# Side-chain substitutions in a minibinder against HypA

The target is the hydrogenase maturation factor HypA from *Thermicanus*.

Target sequence: MNRREFLRELKKSLIDTVKEVSLPFLEEDAKKIEETIDRLIGVTWVSTGIRGKLEGEHVESVRLGKKEFFLYKKNKEETRGVENRCPQCGSLLHYLSYQRRLKCLSCDKDFHLDTEEGELRLTSAPMKQEEEIWFIGVKKDA

Starting minibinder sequence: QNEEKFIKIFLRLFEIFKKLKEAIKNGILSKDEGKILKKDIKNLMKKILKLMKELIEENVSDKETRKILLEFIEKFQ

Co-folded model of the target and the binder:
Amino acid sequence: MNRREFLRELKKSLIDTVKEVSLPFLEEDAKKIEETIDRLIGVTWVSTGIRGKLEGEHVESVRLGKKEFFLYKKNKEETRGVENRCPQCGSLLHYLSYQRRLKCLSCDKDFHLDTEEGELRLTSAPMKQEEEIWFIGVKKDA
Amino acid sequence: QNEEKFIKIFLRLFEIFKKLKEAIKNGILSKDEGKILKKDIKNLMKKILKLMKELIEENVSDKETRKILLEFIEKFQ
């Protein structure tokens, strides 16, 4: 087991264990440990500036520095983000709202938002909300 | 009932703590990286032990049973 896999499994095991107890002061301690693990893995949480609830089928576009992201719900449950760039050619992506797909018109490849599958191979970033503000988990620059 | 739930939770955290110690020993994590996580997880375990002790003192009326359970808890403090 490598370092990254160990840290992810440790985080999952801790979160699952603490949720069974449902005590507020344990949740705060678990959150601190989770943030430490995320930092060790190399994830940085960046504010999107978006407040409130992201509704089921809504897709939001946000610019964070030099990058633009699409924010969406996977399976109407989990909020995710992907960069608005084709990893093969660098073109901007097109959102096909009726199909819930992002498409690179140059490569003719697509990515389905609910399954996160398709010929367009995007890496989705995790999202979290603190005090009603959405944050996106981005890897540190290479 | 509630005591059993907290015992299960404590044992899960103890297992997590042991895996962390093994990861440091095997070089998967550095000693410095592991130290912070060990401290925080140990503090969480201590809070659960305190709750378990309180529940035993409040809810276990049989003196012999209470003594055995409290002695078990002291081994982890």
């Amino acid at each position: 087991m490598n370092r990254r896999e160990f840290l992810r499994e440790l985080k999952k095991s801790l979160i699952d264990t603490v949720k069974e107890v449902s005590l507020p002061f344990l949740e705060e301690d678990a959150k601190k440990i989770e943030e430490t693990i995320d930092r060790l893995i190399g994830v940085t949480w960046v504010s999107t500036g978006i407040r409130g609830k992201l509704e089921g089928e809504h897709v939001e576009s946000v610019r964070l520095g030099k990058k633009e992201f699409f924010l969406y719900k996977k399976n109407k449950e989990e909020t995710r983000g992907v960069e608005n760039r084709c990893p093969q050619c660098g073109s901007l992506l097109h959102y096909l709202s009726y199909q819930r797909r992002l498409k690179c018109l140059s490569c003719d490849k697509d990515f389905h938002l609910d399954t996160e599958e398709g010929e367009l191979r995007l890496t989705s970033a995790p999202m979290k909300q603190e005090e009603e503000i959405w944050f996106i988990g981005v890897k540190k620059d290479a | 009932q509630n005591e059993e739930k907290f015992i299960k939770i404590f044992l899960r955290l103890f297992e997590i703590f042991k895996k962390l110690k093994e990861a440091i020993k095997n070089g998967i994590l550095s000693k410095d990286e592991g130290k912070i996580l060990k401290k925080d997880i140990k503090n969480l375990m201590k809070k659960i032990l305190k709750l378990m002790k309180e529940l035993i003192e409040e809810n276990v009326s049989d003196k012999e049973t209470r003594k055995i359970l409290l002695e078990f808890i002291e081994k982890f403090q």

All structures and binding effects described here are computed rather than measured, and they may be mistaken.

## 1. Leu13→Phe and Lys47→Leu

The starting design serves as the first template, and substituting Leu13→Phe and Lys47→Leu is predicted to diminish binding greatly. In the template, binder Leu13 on helix 1 rests against target Thr17, while binder Lys47 on helix 2 touches target Phe25 and forms a salt bridge with target Asp29. Leucine cannot keep that charge pair, but the variant has no reliable placement on the target, so the cause is uncertain.

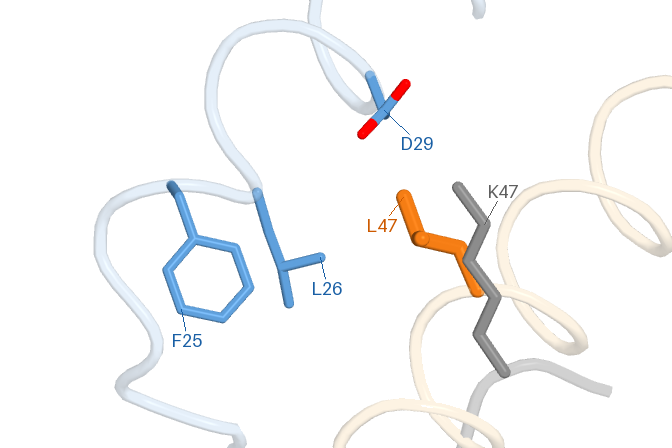
Lys47→Leu, with the old side chain in gray, the new one in orange, and target Phe25, Leu26 and Asp29 in blue. Here and below, any dashes link polar atoms that lie close in one sampled model; only those that persist from model to model count as bonds in the text.

## 2. Leu13→Met and Lys19→Ser

With Leu13→Met and Lys19→Ser, computed binding goes down sharply. Lys19 on helix 1 only grazes target Phe6, whereas Leu13 packs against target Thr17. The new contacts cannot be modelled with confidence; flexible methionine may fit less snugly, or serine may weaken the helix.

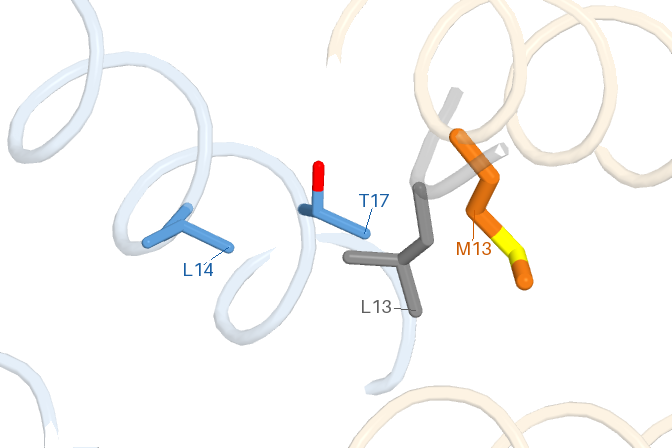
Leu13→Met beside target Leu14 and Thr17.

## 3. Phe6→Tyr and Leu20→Phe

The helix 1 pair Phe6→Tyr and Leu20→Phe comes out behind in the prediction. Binder Phe6 originally lies against target Val21 and Leu23, and binder Leu20 against the target's own Phe6. Both substitutions add bulk at hydrophobic contacts, so crowding is plausible, though the variant's position is too uncertain to show it.

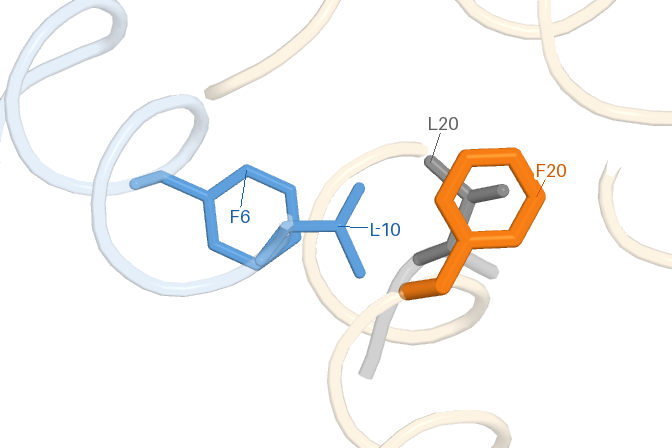
Leu20→Phe near target Phe6 and Leu10.

## 4. Ile9→Ala, Lys19→Phe, Leu29→Asp and Leu44→Pro

When Ile9→Ala, Lys19→Phe, Leu29→Asp and Leu44→Pro are combined, the modelled interaction gets much weaker. In the template, Ile9 meets target Thr17, Glu20 and Val21, the loop residue Leu29 meets target Arg3, Phe6 and Leu7, and Leu44 meets target Leu26; Lys19 is peripheral. No dependable complex emerges, perhaps because hydrophobic packing is stripped away while proline disrupts helix 2.

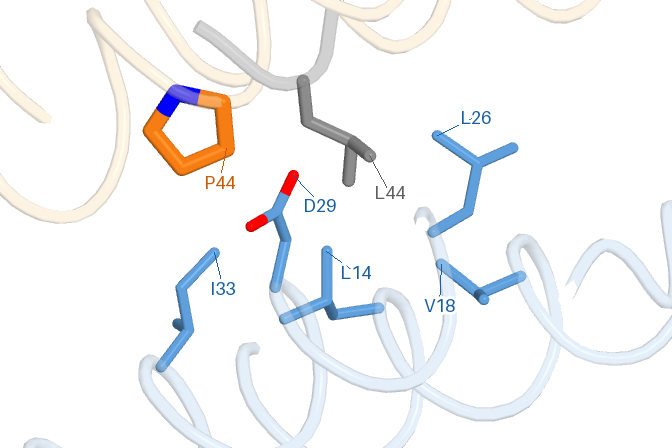
Leu44→Pro overlaid on the template's pose, near target Leu14, Leu26 and Ile33.

## 5. Lys19→Gln and Ile28→Lys

A variant carrying Lys19→Gln and Ile28→Lys is far inferior by the score. Ile28, in the loop after helix 1, packs against target Arg3 and Phe6, the latter only brushed by Lys19. A lysine at position 28 could repel the arginine and cover the ring poorly, although no trustworthy arrangement is available to confirm this.

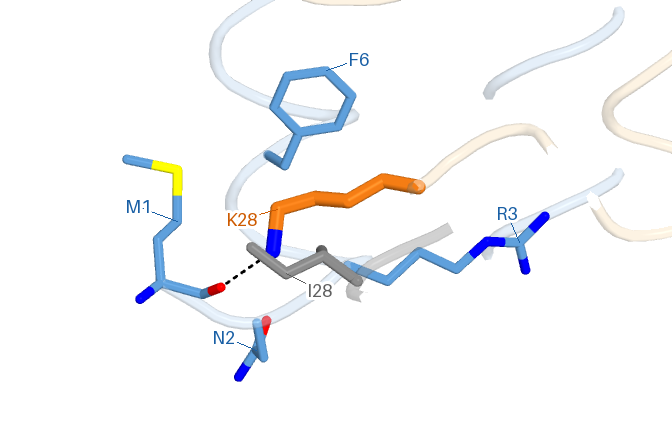
Ile28→Lys with target Met1, Asn2, Arg3 and Phe6.

## 6. Glu33→Met and Leu37→Phe

Glu33→Met and Leu37→Phe, both on helix 2, are predicted to diminish binding severely. Glu33 forms a salt bridge with target Arg3 and touches target Leu40, while Leu37 nestles among target Thr36, Ile37 and Leu40. The variant cannot be placed reliably. Methionine forfeits the charge pair, and phenylalanine may be too large for the leucine's site.

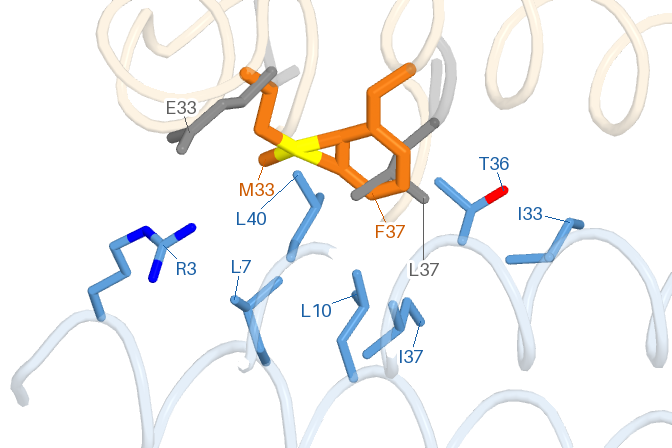
Leu37→Phe and Glu33→Met overlaid on the template's pose, with target Arg3, Thr36, Ile37 and Leu40.

## 7. Lys8→Pro, Ile9→Lys, Arg12→His and Glu33→Pro

After Lys8→Pro, Ile9→Lys, Arg12→His and Glu33→Pro, computed binding goes down steeply. Lys8 makes little contact in the template, but Ile9 and Arg12 both lean on target Thr17, and Glu33 pairs with target Arg3. The new interface is unresolved. Prolines in two helices may damage the fold itself, which obscures any effect of the other substitutions.

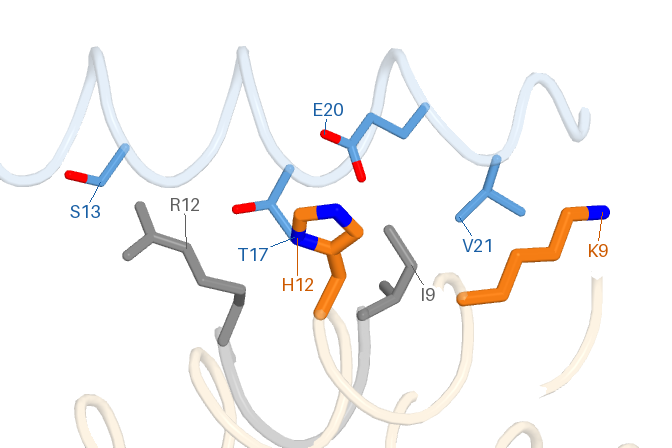
Arg12→His and Ile9→Lys overlaid on the template's pose, with target Ser13, Thr17, Glu20 and Val21.

## 8. Phe6→Leu, Ile9→Lys, Asp40→Ser and Ile41→Val

The set Phe6→Leu, Ile9→Lys, Asp40→Ser and Ile41→Val comes out far behind in the prediction. Binder Phe6 and Ile9 originally share target Val21, while Asp40 packs against target Ile33, which Ile41 only just reaches. Smaller side chains and a charge at position 9 probably erode this packing, but the model settles on no clear binding mode.

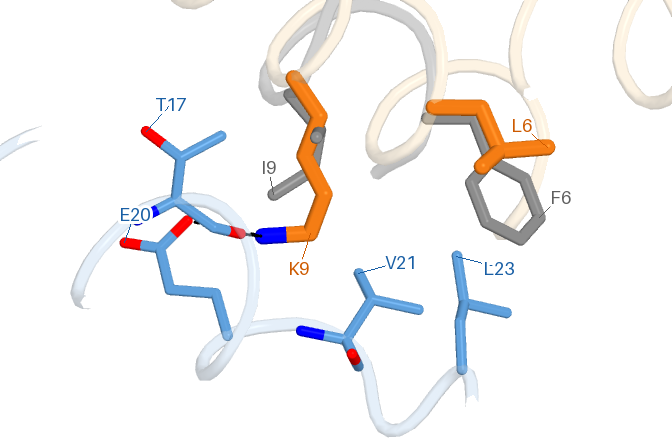
Ile9→Lys and Phe6→Leu facing target Thr17, Glu20, Val21 and Leu23.

## 9. Ile28→Gln and Leu37→Tyr

With Ile28→Gln and Leu37→Tyr, the modelled interaction gets far weaker. Ile28 covers target Arg3 and Phe6 in the template, and Leu37 fits against target Thr36, Ile37 and Leu40; their replacements cannot be located with confidence. Alongside steps 5 and 6, this suggests that position 28 disfavors polar side chains and position 37 aromatic ones, although neither is tested alone.

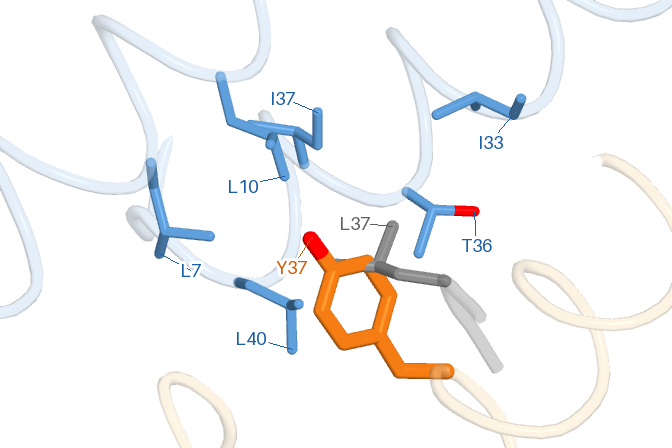
Leu37→Tyr overlaid on the template's pose, among target Leu7, Leu10, Thr36, Ile37 and Leu40.

## 10. Asp40→Gln and Leu51→Tyr

Asp40→Gln and Leu51→Tyr, both on helix 2, are predicted to boost binding greatly. Gln40 keeps the aspartate's packing against target Ile33 and adds a hydrogen bond to target Thr36. Tyr51 packs against target Leu23 and Phe25, which the leucine only skimmed, and binder Leu44 gains contact with target Ile33.

Both new side chains are longer and appear to reach surface that was underused, the amide finding a polar partner and the ring a hydrophobic patch. Their contributions cannot be separated, and both pass into the new template.

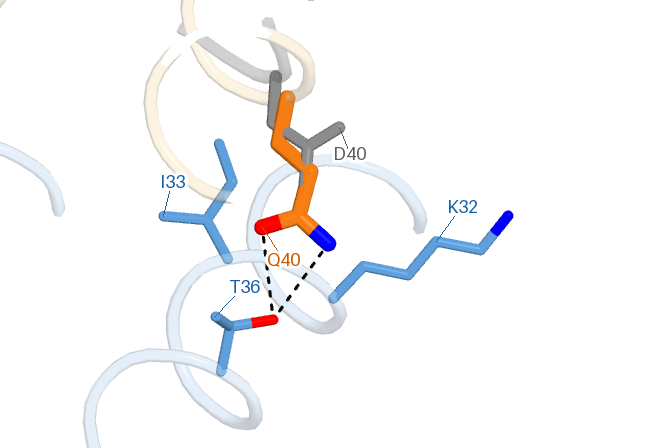
Asp40→Gln beside target Lys32, Ile33 and Thr36.

## 11. Lys5→Arg, Phe6→Leu, Arg66→Lys and Glu74→Lys

The variant with Lys5→Arg, Phe6→Leu, Arg66→Lys and Glu74→Lys is superior to the template by the score. Arg5 retains the lysine's hydrogen bond to the backbone of target Glu20, while Leu6 only brushes target Val21 and Leu23, where phenylalanine packed. Positions 66 and 74 on helix 3 have no lasting contact with the target before or after. Elsewhere, binder Ile41 gains target Leu14 and binder Ile16 loses target Leu10.

These contacts do not clearly explain the improvement. All four substitutions are carried forward into the template.

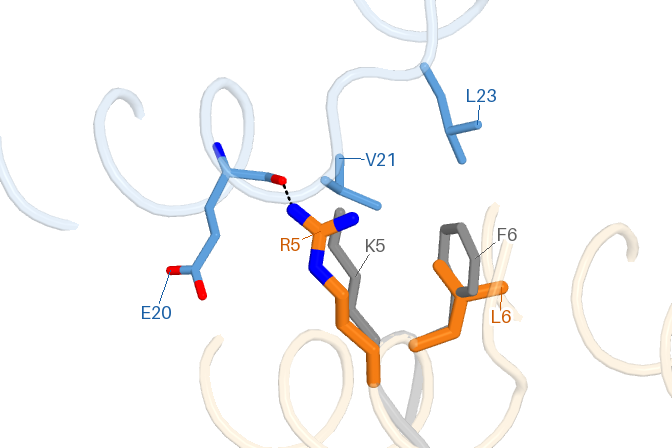
Lys5→Arg and Phe6→Leu near target Glu20, Val21 and Leu23.

## 12. Arg5→Asn, Leu6→Ile, Ile9→Leu and Leu29→Phe

With Arg5→Asn, Leu6→Ile, Ile9→Leu and Leu29→Phe, computed binding goes down a long way. The shorter Asn5 loses the backbone hydrogen bond to target Glu20, and position 6 stays marginal. Leu9 keeps target Val21 but trades target Glu20 for Thr17, and Phe29 keeps target Arg3 and Phe6 but loses Leu7.

Although binder Ile16 regains target Leu10, binder Ile28, Ile41 and Lys47 lose target Phe6, Leu14 and Leu26, respectively. Such scattered losses suggest that the whole binder sits less well.

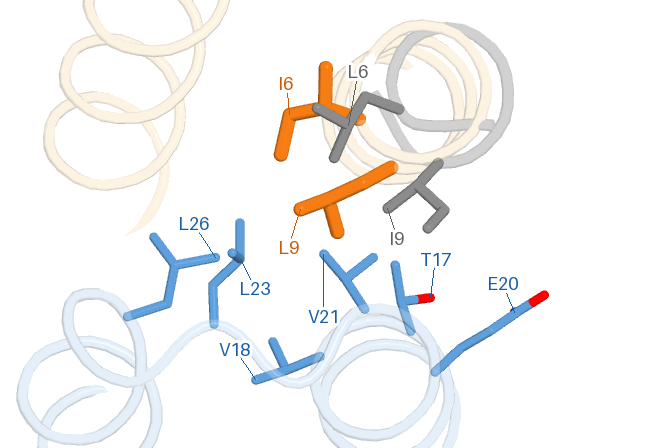
Ile9→Leu and Leu6→Ile with target Thr17, Glu20, Val21 and Leu23.

## 13. Leu13→Arg, Leu29→Lys, Ile36→Val and Leu44→Gln

Together, Leu13→Arg, Leu29→Lys, Ile36→Val and Leu44→Gln come out far behind in the prediction. Ile36 hardly engages target Thr36, but Leu13 covers target Thr17, Leu29 covers target Arg3, Phe6 and Leu7, and Leu44 covers target Leu26 and Ile33. Making these leucines charged or polar probably spoils the hydrophobic face, and no credible complex is obtained.

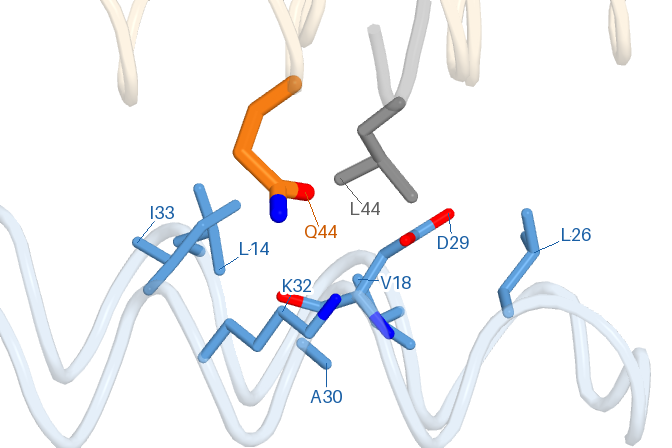
Leu44→Gln overlaid on the template's pose, near target Leu14, Leu26, Asp29 and Ile33.

## 14. Leu20→Ala and Glu33→Asn

Under Leu20→Ala and Glu33→Asn, the modelled interaction gets much weaker. Ala20 scarcely reaches target Phe6, against which leucine packed. Asn33 still touches target Leu40 but, being neutral, loses the salt bridge to target Arg3. Binder Leu37 also loses target Thr36 and Leu40, and binder Ile41 loses target Leu14, though binder Ile16 picks up target Leu10. One or both original residues probably anchor this end of the interface.

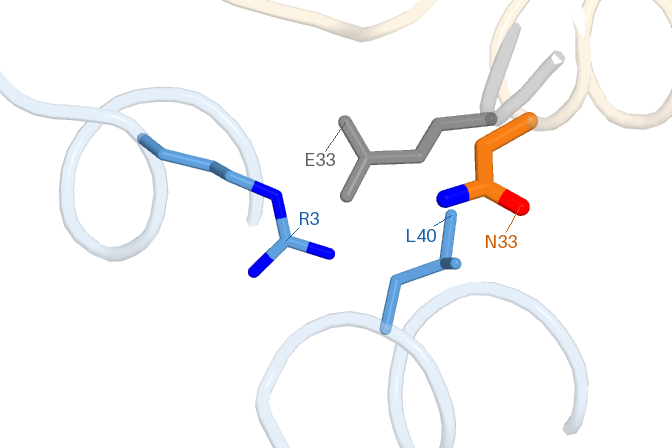
Glu33→Asn with target Arg3 and Leu40.

## 15. Leu6→Ile, Ile9→Ser, Gln40→Leu and Ile41→Tyr

The combination Leu6→Ile, Ile9→Ser, Gln40→Leu and Ile41→Tyr is inferior by the score. Ile6 now packs against target Val21, while Ser9 exchanges packing on target Glu20 and Val21 for a hydrogen bond to that glutamate. Binder Leu40 touches target Lys32, Ile33 and Thr36 but cannot form glutamine's hydrogen bond, and Tyr41 meets target Leu10 and Ile33 instead of Leu14.

Other contacts shift in both directions. The new packing apparently fails to repay what is lost, though no single substitution can be blamed.

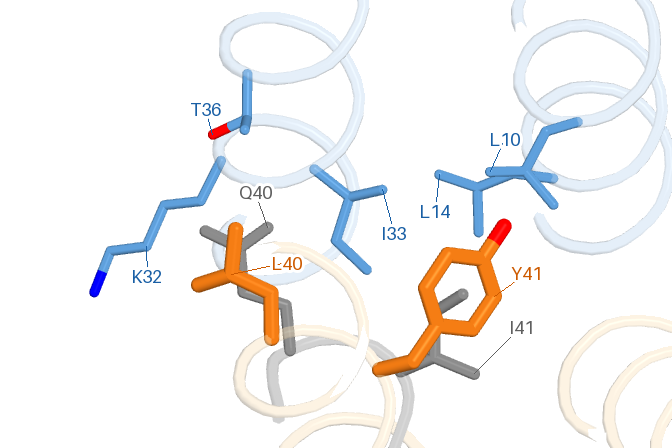
Gln40→Leu and Ile41→Tyr among target Leu10, Leu14, Lys32, Ile33 and Thr36.

## 16. Leu11→Asn and Gln40→Met

Leu11→Asn with Gln40→Met is predicted to diminish binding. Met40 lies against target Lys32, Ile33 and Thr36 without the hydrogen bond to that threonine; binder Leu37 loses target Thr36, and binder Ile16 gains target Leu14. The parallel with step 15 suggests that the glutamine's hydrogen bond is worth more than extra packing. However, position 11 makes no stable target contact in either form, and asparagine there could destabilize helix 1.

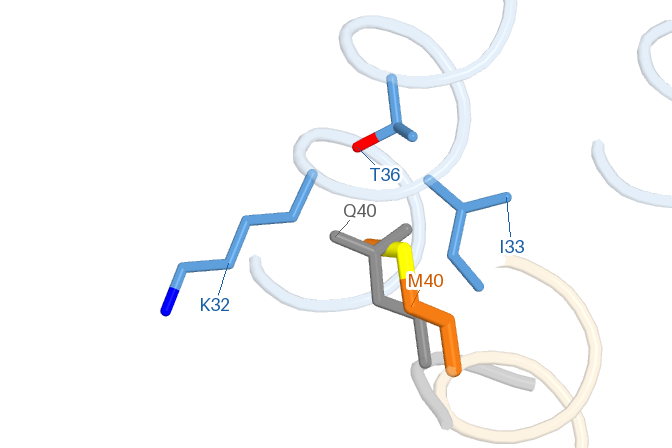
Gln40→Met beside target Lys32, Ile33 and Thr36.

## 17. Ile41→Ser and Lys47→Ile

Following Ile41→Ser and Lys47→Ile, computed binding goes down sharply. In the template, Ile41 touches target Leu14, and Lys47 lies along target Leu26 while pairing with target Asp29. The variant's placement is uncertain, but serine offers little hydrophobic surface and isoleucine has no charge. As in step 1, losing the salt bridge may contribute.

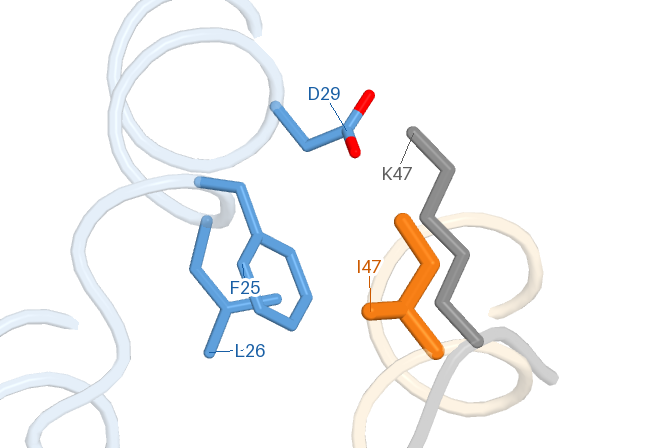
Lys47→Ile near target Phe25, Leu26 and Asp29.

## 18. Leu6→Ala, Ala23→Tyr, Leu44→Lys and Lys47→Gly

A variant bearing Leu6→Ala, Ala23→Tyr, Leu44→Lys and Lys47→Gly is far inferior by the score. Leu6 is marginal in the template, whereas Ala23 sits against target Phe6, Leu44 against target Leu26 and Ile33, and Lys47 against target Leu26 and Asp29. With no reliable complex, explanations are tentative: tyrosine may crowd its site, lysine puts charge on a hydrophobic patch, and glycine removes the salt bridge and may loosen helix 2.

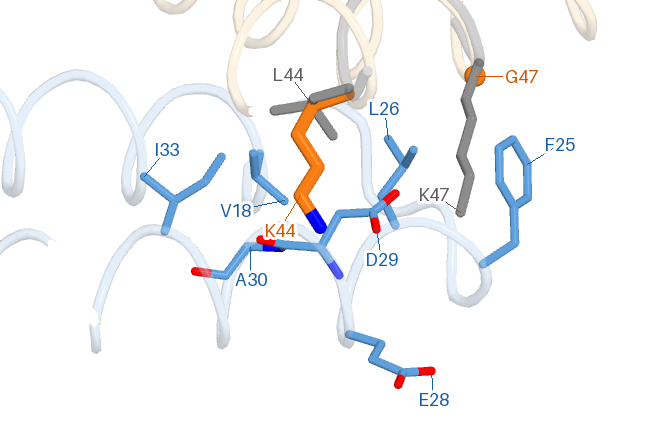
Leu44→Lys and Lys47→Gly overlaid on the template's pose, with target Phe25, Leu26, Asp29 and Ile33.

## What the predictions favor against HypA

The best design is the template from step 11, which comes out far ahead of the start in the prediction and has a confidently modelled interface. It carries Lys5→Arg, Phe6→Leu, Asp40→Gln, Leu51→Tyr, Arg66→Lys and Glu74→Lys.

Final sequence: QNEERLIKIFLRLFEIFKKLKEAIKNGILSKDEGKILKKQIKNLMKKILKYMKELIEENVSDKETKKILLEFIKKFQ

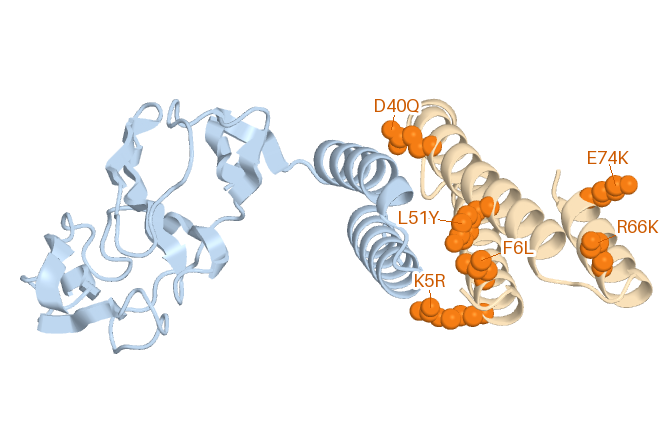
The final complex, with the target in pale blue, the binder in pale orange and the side chains that differ from the start as orange spheres.

Because every step changes several residues, preferences at single positions are inferences. The predictions favor a largely aliphatic face across helix 1, the loop and helix 2. Binder Leu20, Ala23, Ile28 and Leu29 surround target Phe6, while binder Ile9, Leu13 and Ile16 follow target Val21, Thr17 and Ser13. Binder Leu37 fits against target Thr36, Ile37 and Leu40, and binder Ile41, Leu44 and Ile48 between them cover target Leu14, Leu26 and Ile33.

Around this face, the predictions favor matched polar partners: binder Glu33 with target Arg3, binder Lys47 with target Asp29, and binder Arg12 and Arg5 with the side chain and backbone of target Glu20. The largest predicted gain combines glutamine at position 40, hydrogen bonded to target Thr36, with tyrosine at position 51, against target Leu23 and Phe25.

The predictions disfavor polar or charged replacements within the hydrophobic face, loss of the salt bridges, proline or glycine in the helices, and aromatic rings at already packed binder positions such as 13, 20, 23, 29 and 37.